Designing a minibinder against TolA

An arginine on a helix of TolA, a cell envelope integrity protein of Enterobacteriaceae, stands at the center of this site, near an exposed strand edge. The binding effects and structures described here come from prediction, not from experiment.

Target sequence: MKYMALIITALALAGCAHKAPSSPKVSQSTDVAAYAAEFRNAVQAKIYDADMYAGNNCVLQISMQRDGKINDVTAQGGDPALCQAAIKAVQVAEIPAPPTDEIYNKVKNARLDFAL

Starting binder, 82 residues: EDEEFLIYEDGDGNIIVVEVDEELEEFLNELEEVFEEEEEDEEEIERIFRRFPRFYREFRRNYRSFRRHLRFRIRFRRRRRQ

Binder residues 71 to 77 form a strand that pairs with the target's strand from Asn109 to Ala115. The binder's Phe5, Ile7 and Val17 lie against the target helix that carries the central arginine, Arg40. Every substitution is in the binder, and each design is made from and compared with the parent, the best design up to that point.

1. Problem: Glu9, on the binder's first strand, only grazes the target's Arg40. What does E9V do? Solution: The design is predicted to bind much more weakly and has no reliable placement on the target. Valine removes a negative charge near the arginine, which may matter even without close contact.

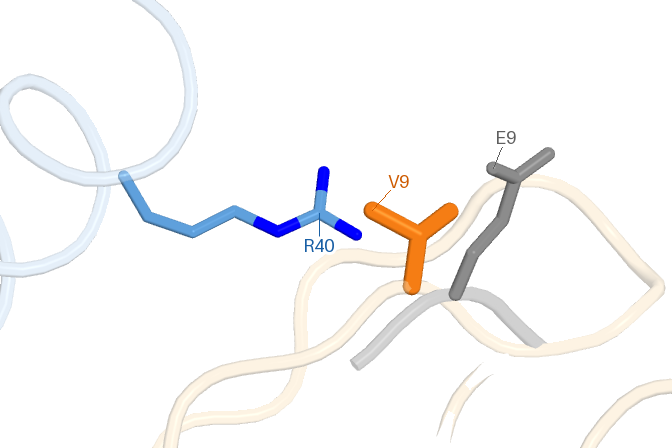
E9V laid onto the parent's pose beside the target's Arg40, with the old side chain gray, the new one orange and target residues blue. In every panel, a dashed line is a polar contact in that particular model; the text follows the consensus of the predictions, so the two can differ.

2. Problem: The binder's Ile7 rests against the target's Ala36, Ala37 and Arg40. How does I7M fare? Solution: Predicted binding is greatly reduced, and the docking becomes uncertain. Methionine is also hydrophobic, but a compact, branched side chain probably suits both the binder's strand and this shallow, alanine-rich surface better.

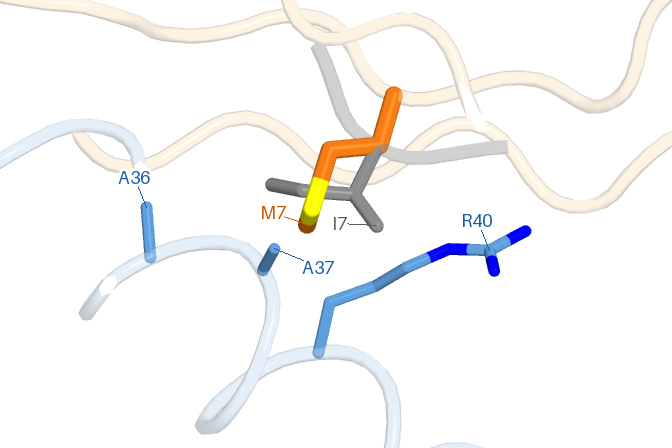
I7M with the target's Ala36, Ala37 and Arg40.

3. Problem: In the binder, His69 brushes the target's Ala115 and Leu116, Arg71 pairs its backbone with Ala115, and Ile74 meets Phe39, Ala110 and Leu112. What follows from H69F, R71L and I74M? Solution: The design is predicted to bind far more weakly, with no dependable pose. Methionine may fit the hydrophobic patch poorly, but any of the three substitutions could be responsible.

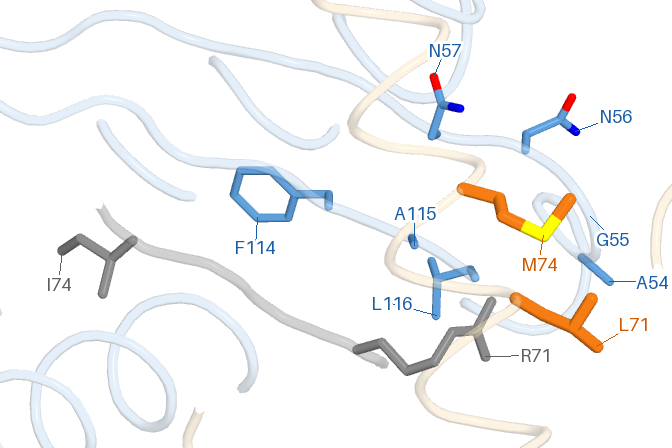
I74M and R71L laid onto the parent's pose, with target residues including Phe114, Ala115 and Leu116.

4. Problem: The binder's Phe5 covers the target's Val32 and Ala33. Leu70 contacts the target's Arg40, Gln44, Phe114 and Leu116 and makes a backbone hydrogen bond to Arg40, while binder Arg78 has no steady partner. What about F5T, L70T and R78H? Solution: Predicted binding is sharply reduced, and no trustworthy complex emerges. The small threonines plausibly give up hydrophobic cover at both ends of the site.

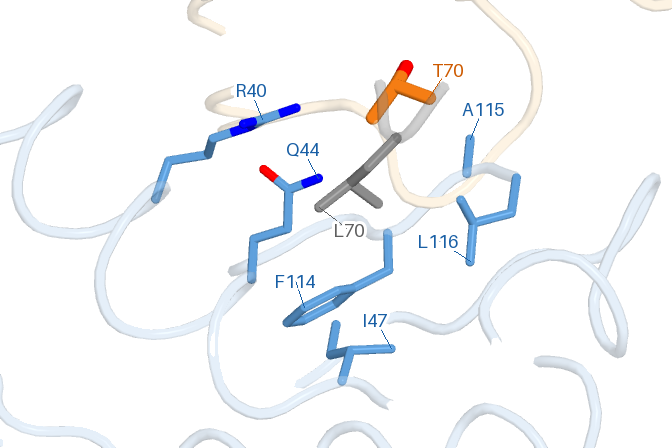
L70T laid onto the parent's pose, near the target's Arg40, Gln44, Phe114 and Leu116.

5. Problem: The binder's Leu70 sits between the target's Arg40 and Gln44 on the helix and Phe114 and Leu116 on the strand. What does L70Y do alone? Solution: The design is predicted to bind much more weakly. Tyr70 loses the Phe114 contact and the hydrogen bond to Arg40, and the binder shifts, breaking the salt bridge from its Arg73 to the target's Asp113. The larger, hydroxyl-bearing ring may be hard to accommodate.

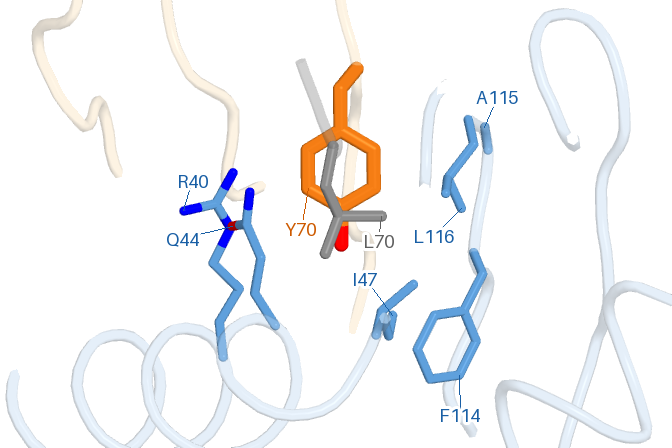
L70Y among the target's Arg40, Gln44, Ile47, Phe114 and Leu116.

6. Problem: The binder's Glu3 skims the target's Val32 and Lys106, Arg61 makes no lasting contact, and Phe76 nestles against Val32, Lys106, Val107 and Ala110. How do E3L, R61K and F76N fare? Solution: Predicted binding is greatly reduced, and the binder cannot be placed with confidence. A small polar asparagine in a largely hydrophobic patch is the likeliest cause, though it is not tested alone.

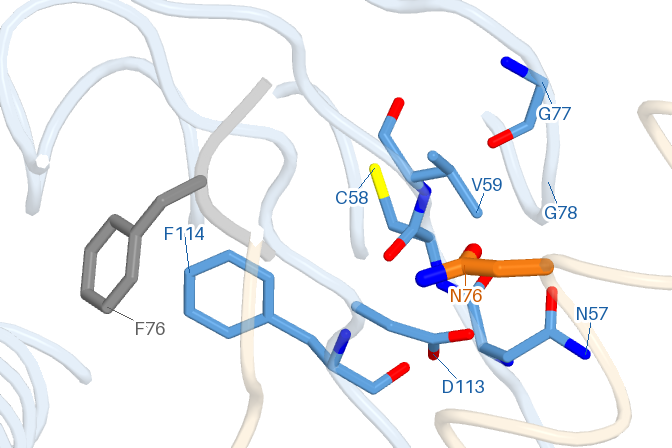
F76N laid onto the parent's pose, with target residues including Asn57, Val59, Asp113 and Phe114.

7. Problem: Arg81, in the binder's tail, has no steady contact with the target. What does R81N do? Solution: The design is predicted to bind more tightly and becomes the parent. Asn81 has no steady partner either, while binder Phe76 trades the target's Lys106 for Ala36. The contacts offer no clear explanation for the gain.

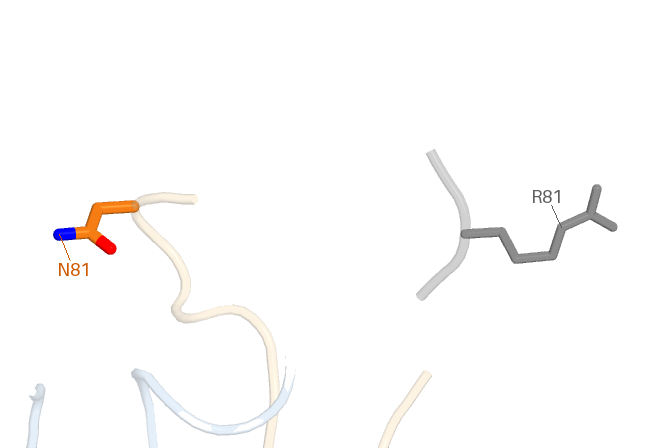
R81N with the old binder laid onto the new pose and no target residue near enough to draw.

8. Problem: In this parent, Val17 touches the target's Ala37, Val18 has no regular partner, and Arg78 grazes the target's Asn109. What comes of V17I, V18L and R78P? Solution: Predicted binding is reduced by a wide margin. Ile17 adds the target's Val26 and Ala33, but the pose moves and binder Phe5 leaves Ala36. Proline may distort the backbone just past the pairing strand, or the bulkier side chains may displace the binder.

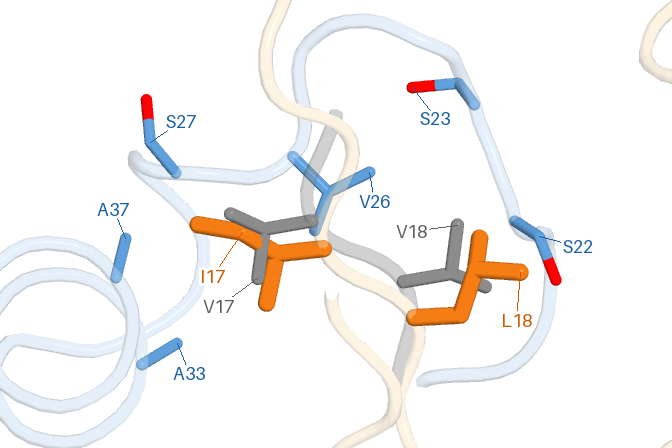
V17I and V18L near the target's Ser23, Val26, Ala33 and Ala37.

9. Problem: The binder's Leu70 now contacts the target's Gln44, Phe114 and Leu116, and still hydrogen-bonds to Arg40. How does L70Y fare in this parent? Solution: Again the design is predicted to bind far more weakly. Tyr70 keeps Phe114 this time, so losing that contact cannot be the whole story. Both tyrosine designs lack the Arg40 hydrogen bond, the Asp113 salt bridge and binder Val17's contact with Ala37, suggesting that the ring unsettles the wider interface.

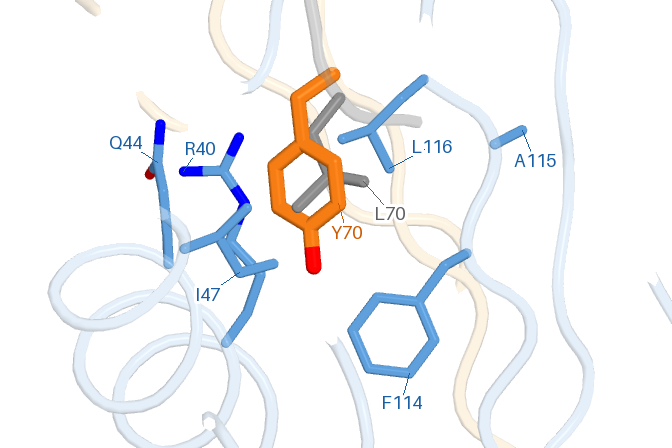
L70Y beside the target's Arg40, Gln44, Phe114 and Leu116.

10. Problem: What does L70F do to the same leucine, set against the target's Gln44, Phe114 and Leu116? Solution: Predicted binding is reduced, though less than with tyrosine. Phe70 retains the hydrogen bond and adds side-chain contact with the target's Arg40 and Ile47, but the binder shifts. The ring may need an adjustment that costs more here than its contacts repay.

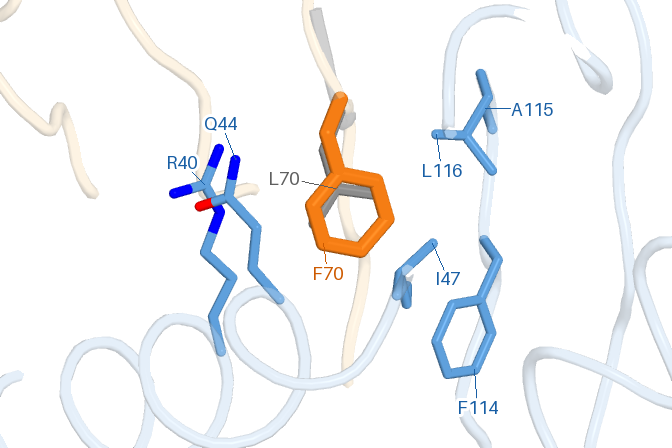
L70F with the old binder laid onto the new pose, near the target's Arg40, Gln44, Ile47 and Phe114.

11. Problem: The binder's Phe5 spans the target's Val32, Ala33 and Ala36, Val17 meets Ala37, and Leu70 lies against Gln44, Phe114 and Leu116. What about F5N, V17Y and L70S? Solution: The design is predicted to bind much more weakly, and its position is unresolved. Two hydrophobic side chains turn small and polar while a third grows bulky, and each change could contribute.

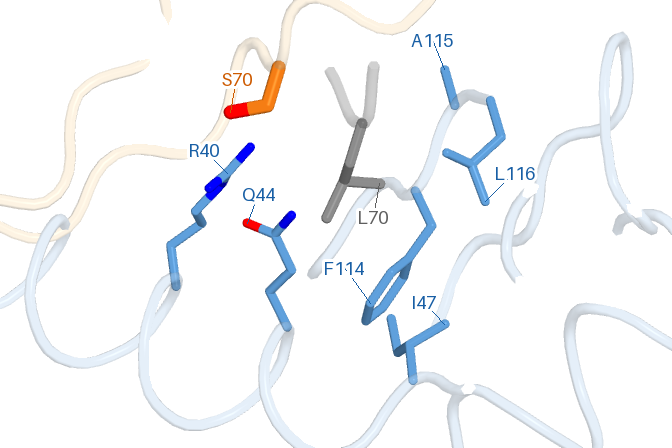
L70S laid onto the parent's pose, near the target's Arg40, Gln44, Phe114 and Leu116.

12. Problem: The binder's Val17 touches the target's Ala37, Leu70 sits by Phe114 and Leu116, and Arg77 pairs its backbone with Asn109. How do V17I, L70F and R77M fare? Solution: Predicted binding is essentially unchanged, so the parent stays. The pose shifts and Phe70 lacks the Arg40 hydrogen bond, while Met77 keeps its pairing and leans on the target's Asn109 and Ala110. Since L70F alone is unfavorable, its companions appear to compensate.

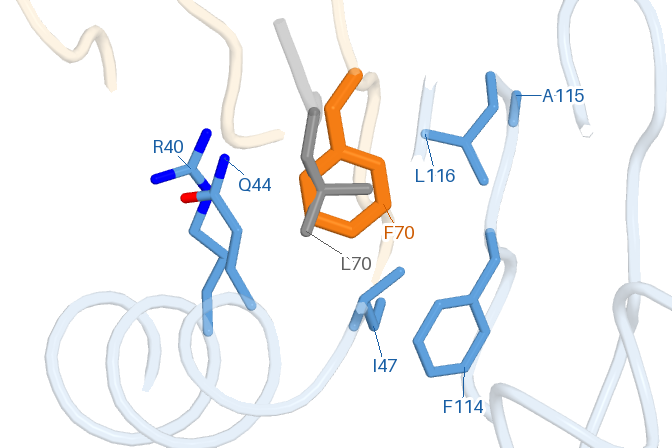
L70F with the target's Arg40, Gln44, Phe114 and Leu116.

13. Problem: The binder's Arg71 and Arg75 pair through their backbones with the target's Ala115 and Arg111, with Arg75 close to the latter's like charge. Binder Arg78 brushes Asn109. What follows from R71K, R75K and R78Q? Solution: Although the lysines preserve the charges, predicted binding is greatly reduced. Both pairings survive and Gln78 reaches the target's Lys106, so the contacts do not account for the loss.

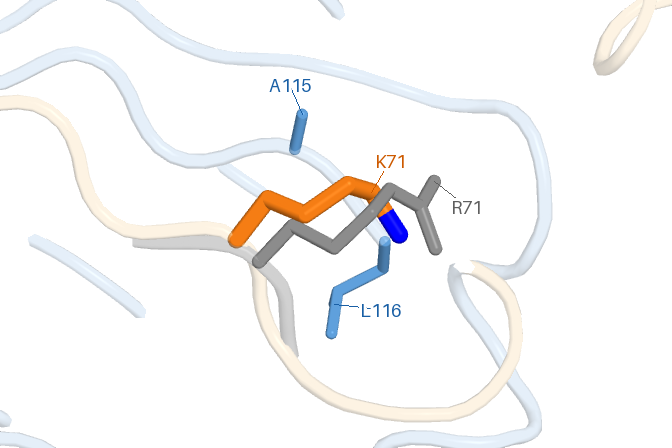
R71K next to the target's Ala115 and Leu116.

14. Problem: The binder's Phe5 covers the target's Val32, Ala33 and Ala36, while its Glu19 and Glu26 have no stable target partners. What do F5L, E19L and E26Y do? Solution: The design is predicted to bind far more weakly, without a credible pose. Leucine may cover the helix less well than the ring, although removing two glutamates could also disturb the binder's fold.

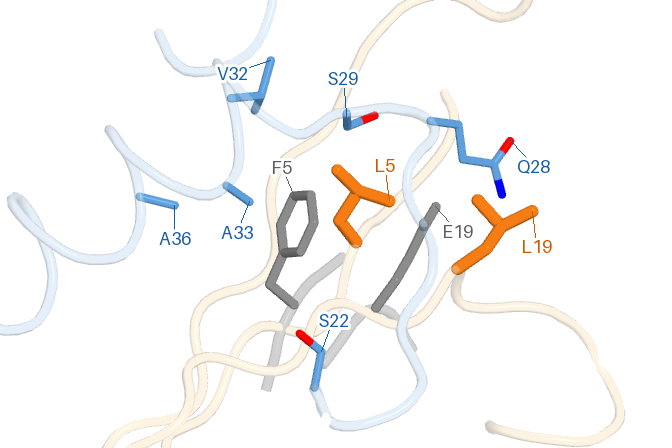
F5L and E19L near the target's Ser22, Val32, Ala33 and Ala36.

15. Problem: The binder's His69 skims the target's Ala115 and Leu116, Leu70 contacts Gln44, Phe114 and Leu116, and Arg77 pairs with Asn109. What comes of H69G, L70F and R77M? Solution: Predicted binding is improved, and this design becomes the parent. Phe70 keeps the Arg40 hydrogen bond and reaches the target's Ile47, while Met77 lies along Asn109, Ala110 and Arg111. Binder Arg78 gains a backbone hydrogen bond to Asn109 and Arg80 a salt bridge to the target's Asp72, though the Asp113 bridge is lost. Glycine may loosen the loop enough to seat the ring, but no substitution can be credited alone.

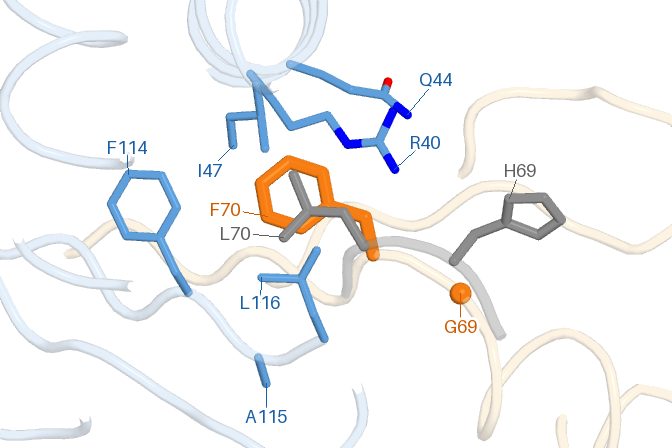
L70F and H69G near the target's Arg40, Ile47, Phe114, Ala115 and Leu116.

16. Problem: Glu1, at the binder's tip, makes no steady target contact. What does E1D do? Solution: Predicted binding is about the same, and the parent is kept. Asp1 carries the same charge and likewise stays clear of the target.

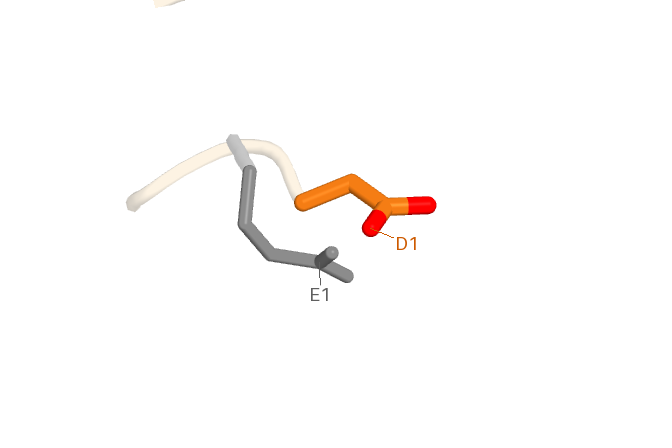
E1D, with no target residue near enough to draw.

17. Problem: The binder's Val17 now meets the target's Ala33 and Ala37, Val18 has no partner, and Arg80 forms the salt bridge with Asp72. How do V17I, V18L and R80G fare? Solution: The design is predicted to bind more weakly. Ile17 swaps the target's Ala33 for Val26, and Gly80 cannot form the bridge. Binder Met77 also loses Ala110 and Arg78 its hydrogen bond, so a looser tail may be part of the cause.

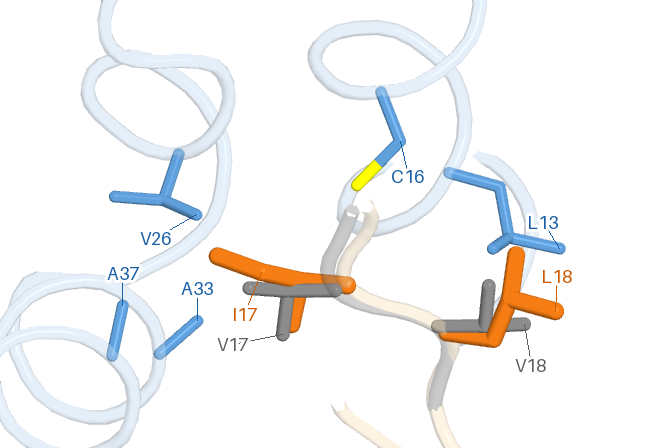
V17I and V18L with the old binder laid onto the new pose, near the target's Val26, Ala33 and Ala37.

18. Problem: The binder's Glu9 grazes the target's Arg40 and Gln44, Tyr63 has no lasting target contact, and Arg78 hydrogen-bonds to Asn109. What about E9K, Y63W and R78P? Solution: Predicted binding is sharply reduced. Lys9 brings a positive charge near Arg40, Pro78 exchanges the hydrogen bond for contact with the target's Lys106, and the Asp72 bridge disappears. Repulsion and a constrained tail are both plausible causes.

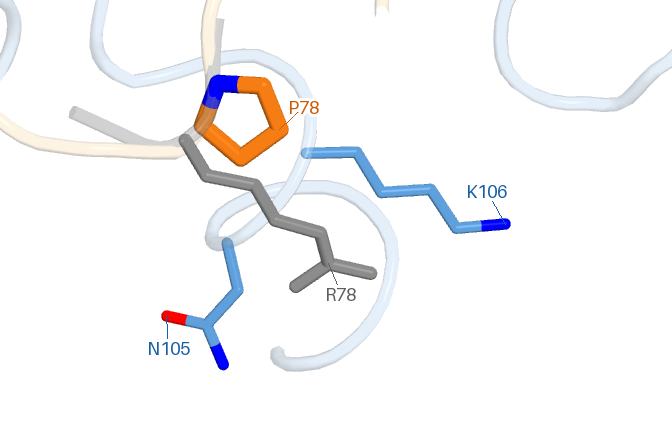
R78P near the target's Asn105 and Lys106.

The best overall is design 15, which carries H69G, L70F, R77M and the earlier R81N. It has a confidently modelled interface and is predicted to bind more tightly than the start.

Final sequence: EDEEFLIYEDGDGNIIVVEVDEELEEFLNELEEVFEEEEEDEEEIERIFRRFPRFYREFRRNYRSFRRGFRFRIRFMRRRNQ

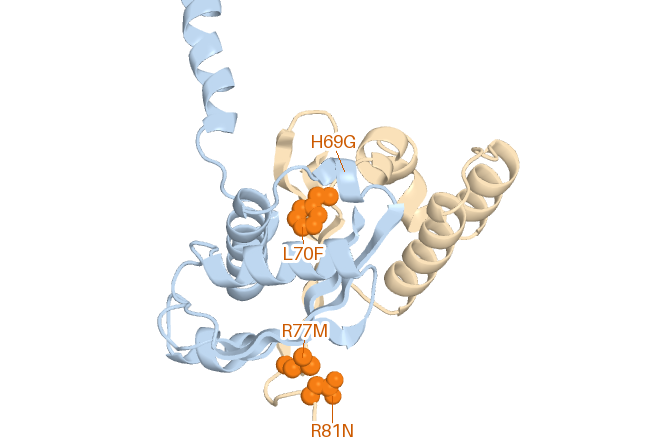
The final complex, with the target pale blue, the binder pale orange and side chains that differ from the start as orange spheres.

Against TolA, the predictions favor a binder strand paired with the target's Asn109 to Ala115, with hydrophobic side chains filling the space toward the helix. The binder's Phe72 and Ile74 meet the target's Phe39 and Leu112, Phe76 covers Val32 and Val107, and Phe5, branched Ile7 and Val17 lie along the helix alanines. Binder position 70 suits leucine, or phenylalanine when accompanied by Gly69 and Met77. An acidic residue at 9, near the target's Arg40, and asparagine at 81 are also favored, and the best design has an arginine at 80 reaching the target's Asp72.

The predictions argue against tyrosine at binder position 70, methionine at 7 and valine at 9. With less certainty, because these appear only in combinations, they also disfavor small polar residues at 5, 70 and 76, proline at 78, and lysine at 9, 71 and 75.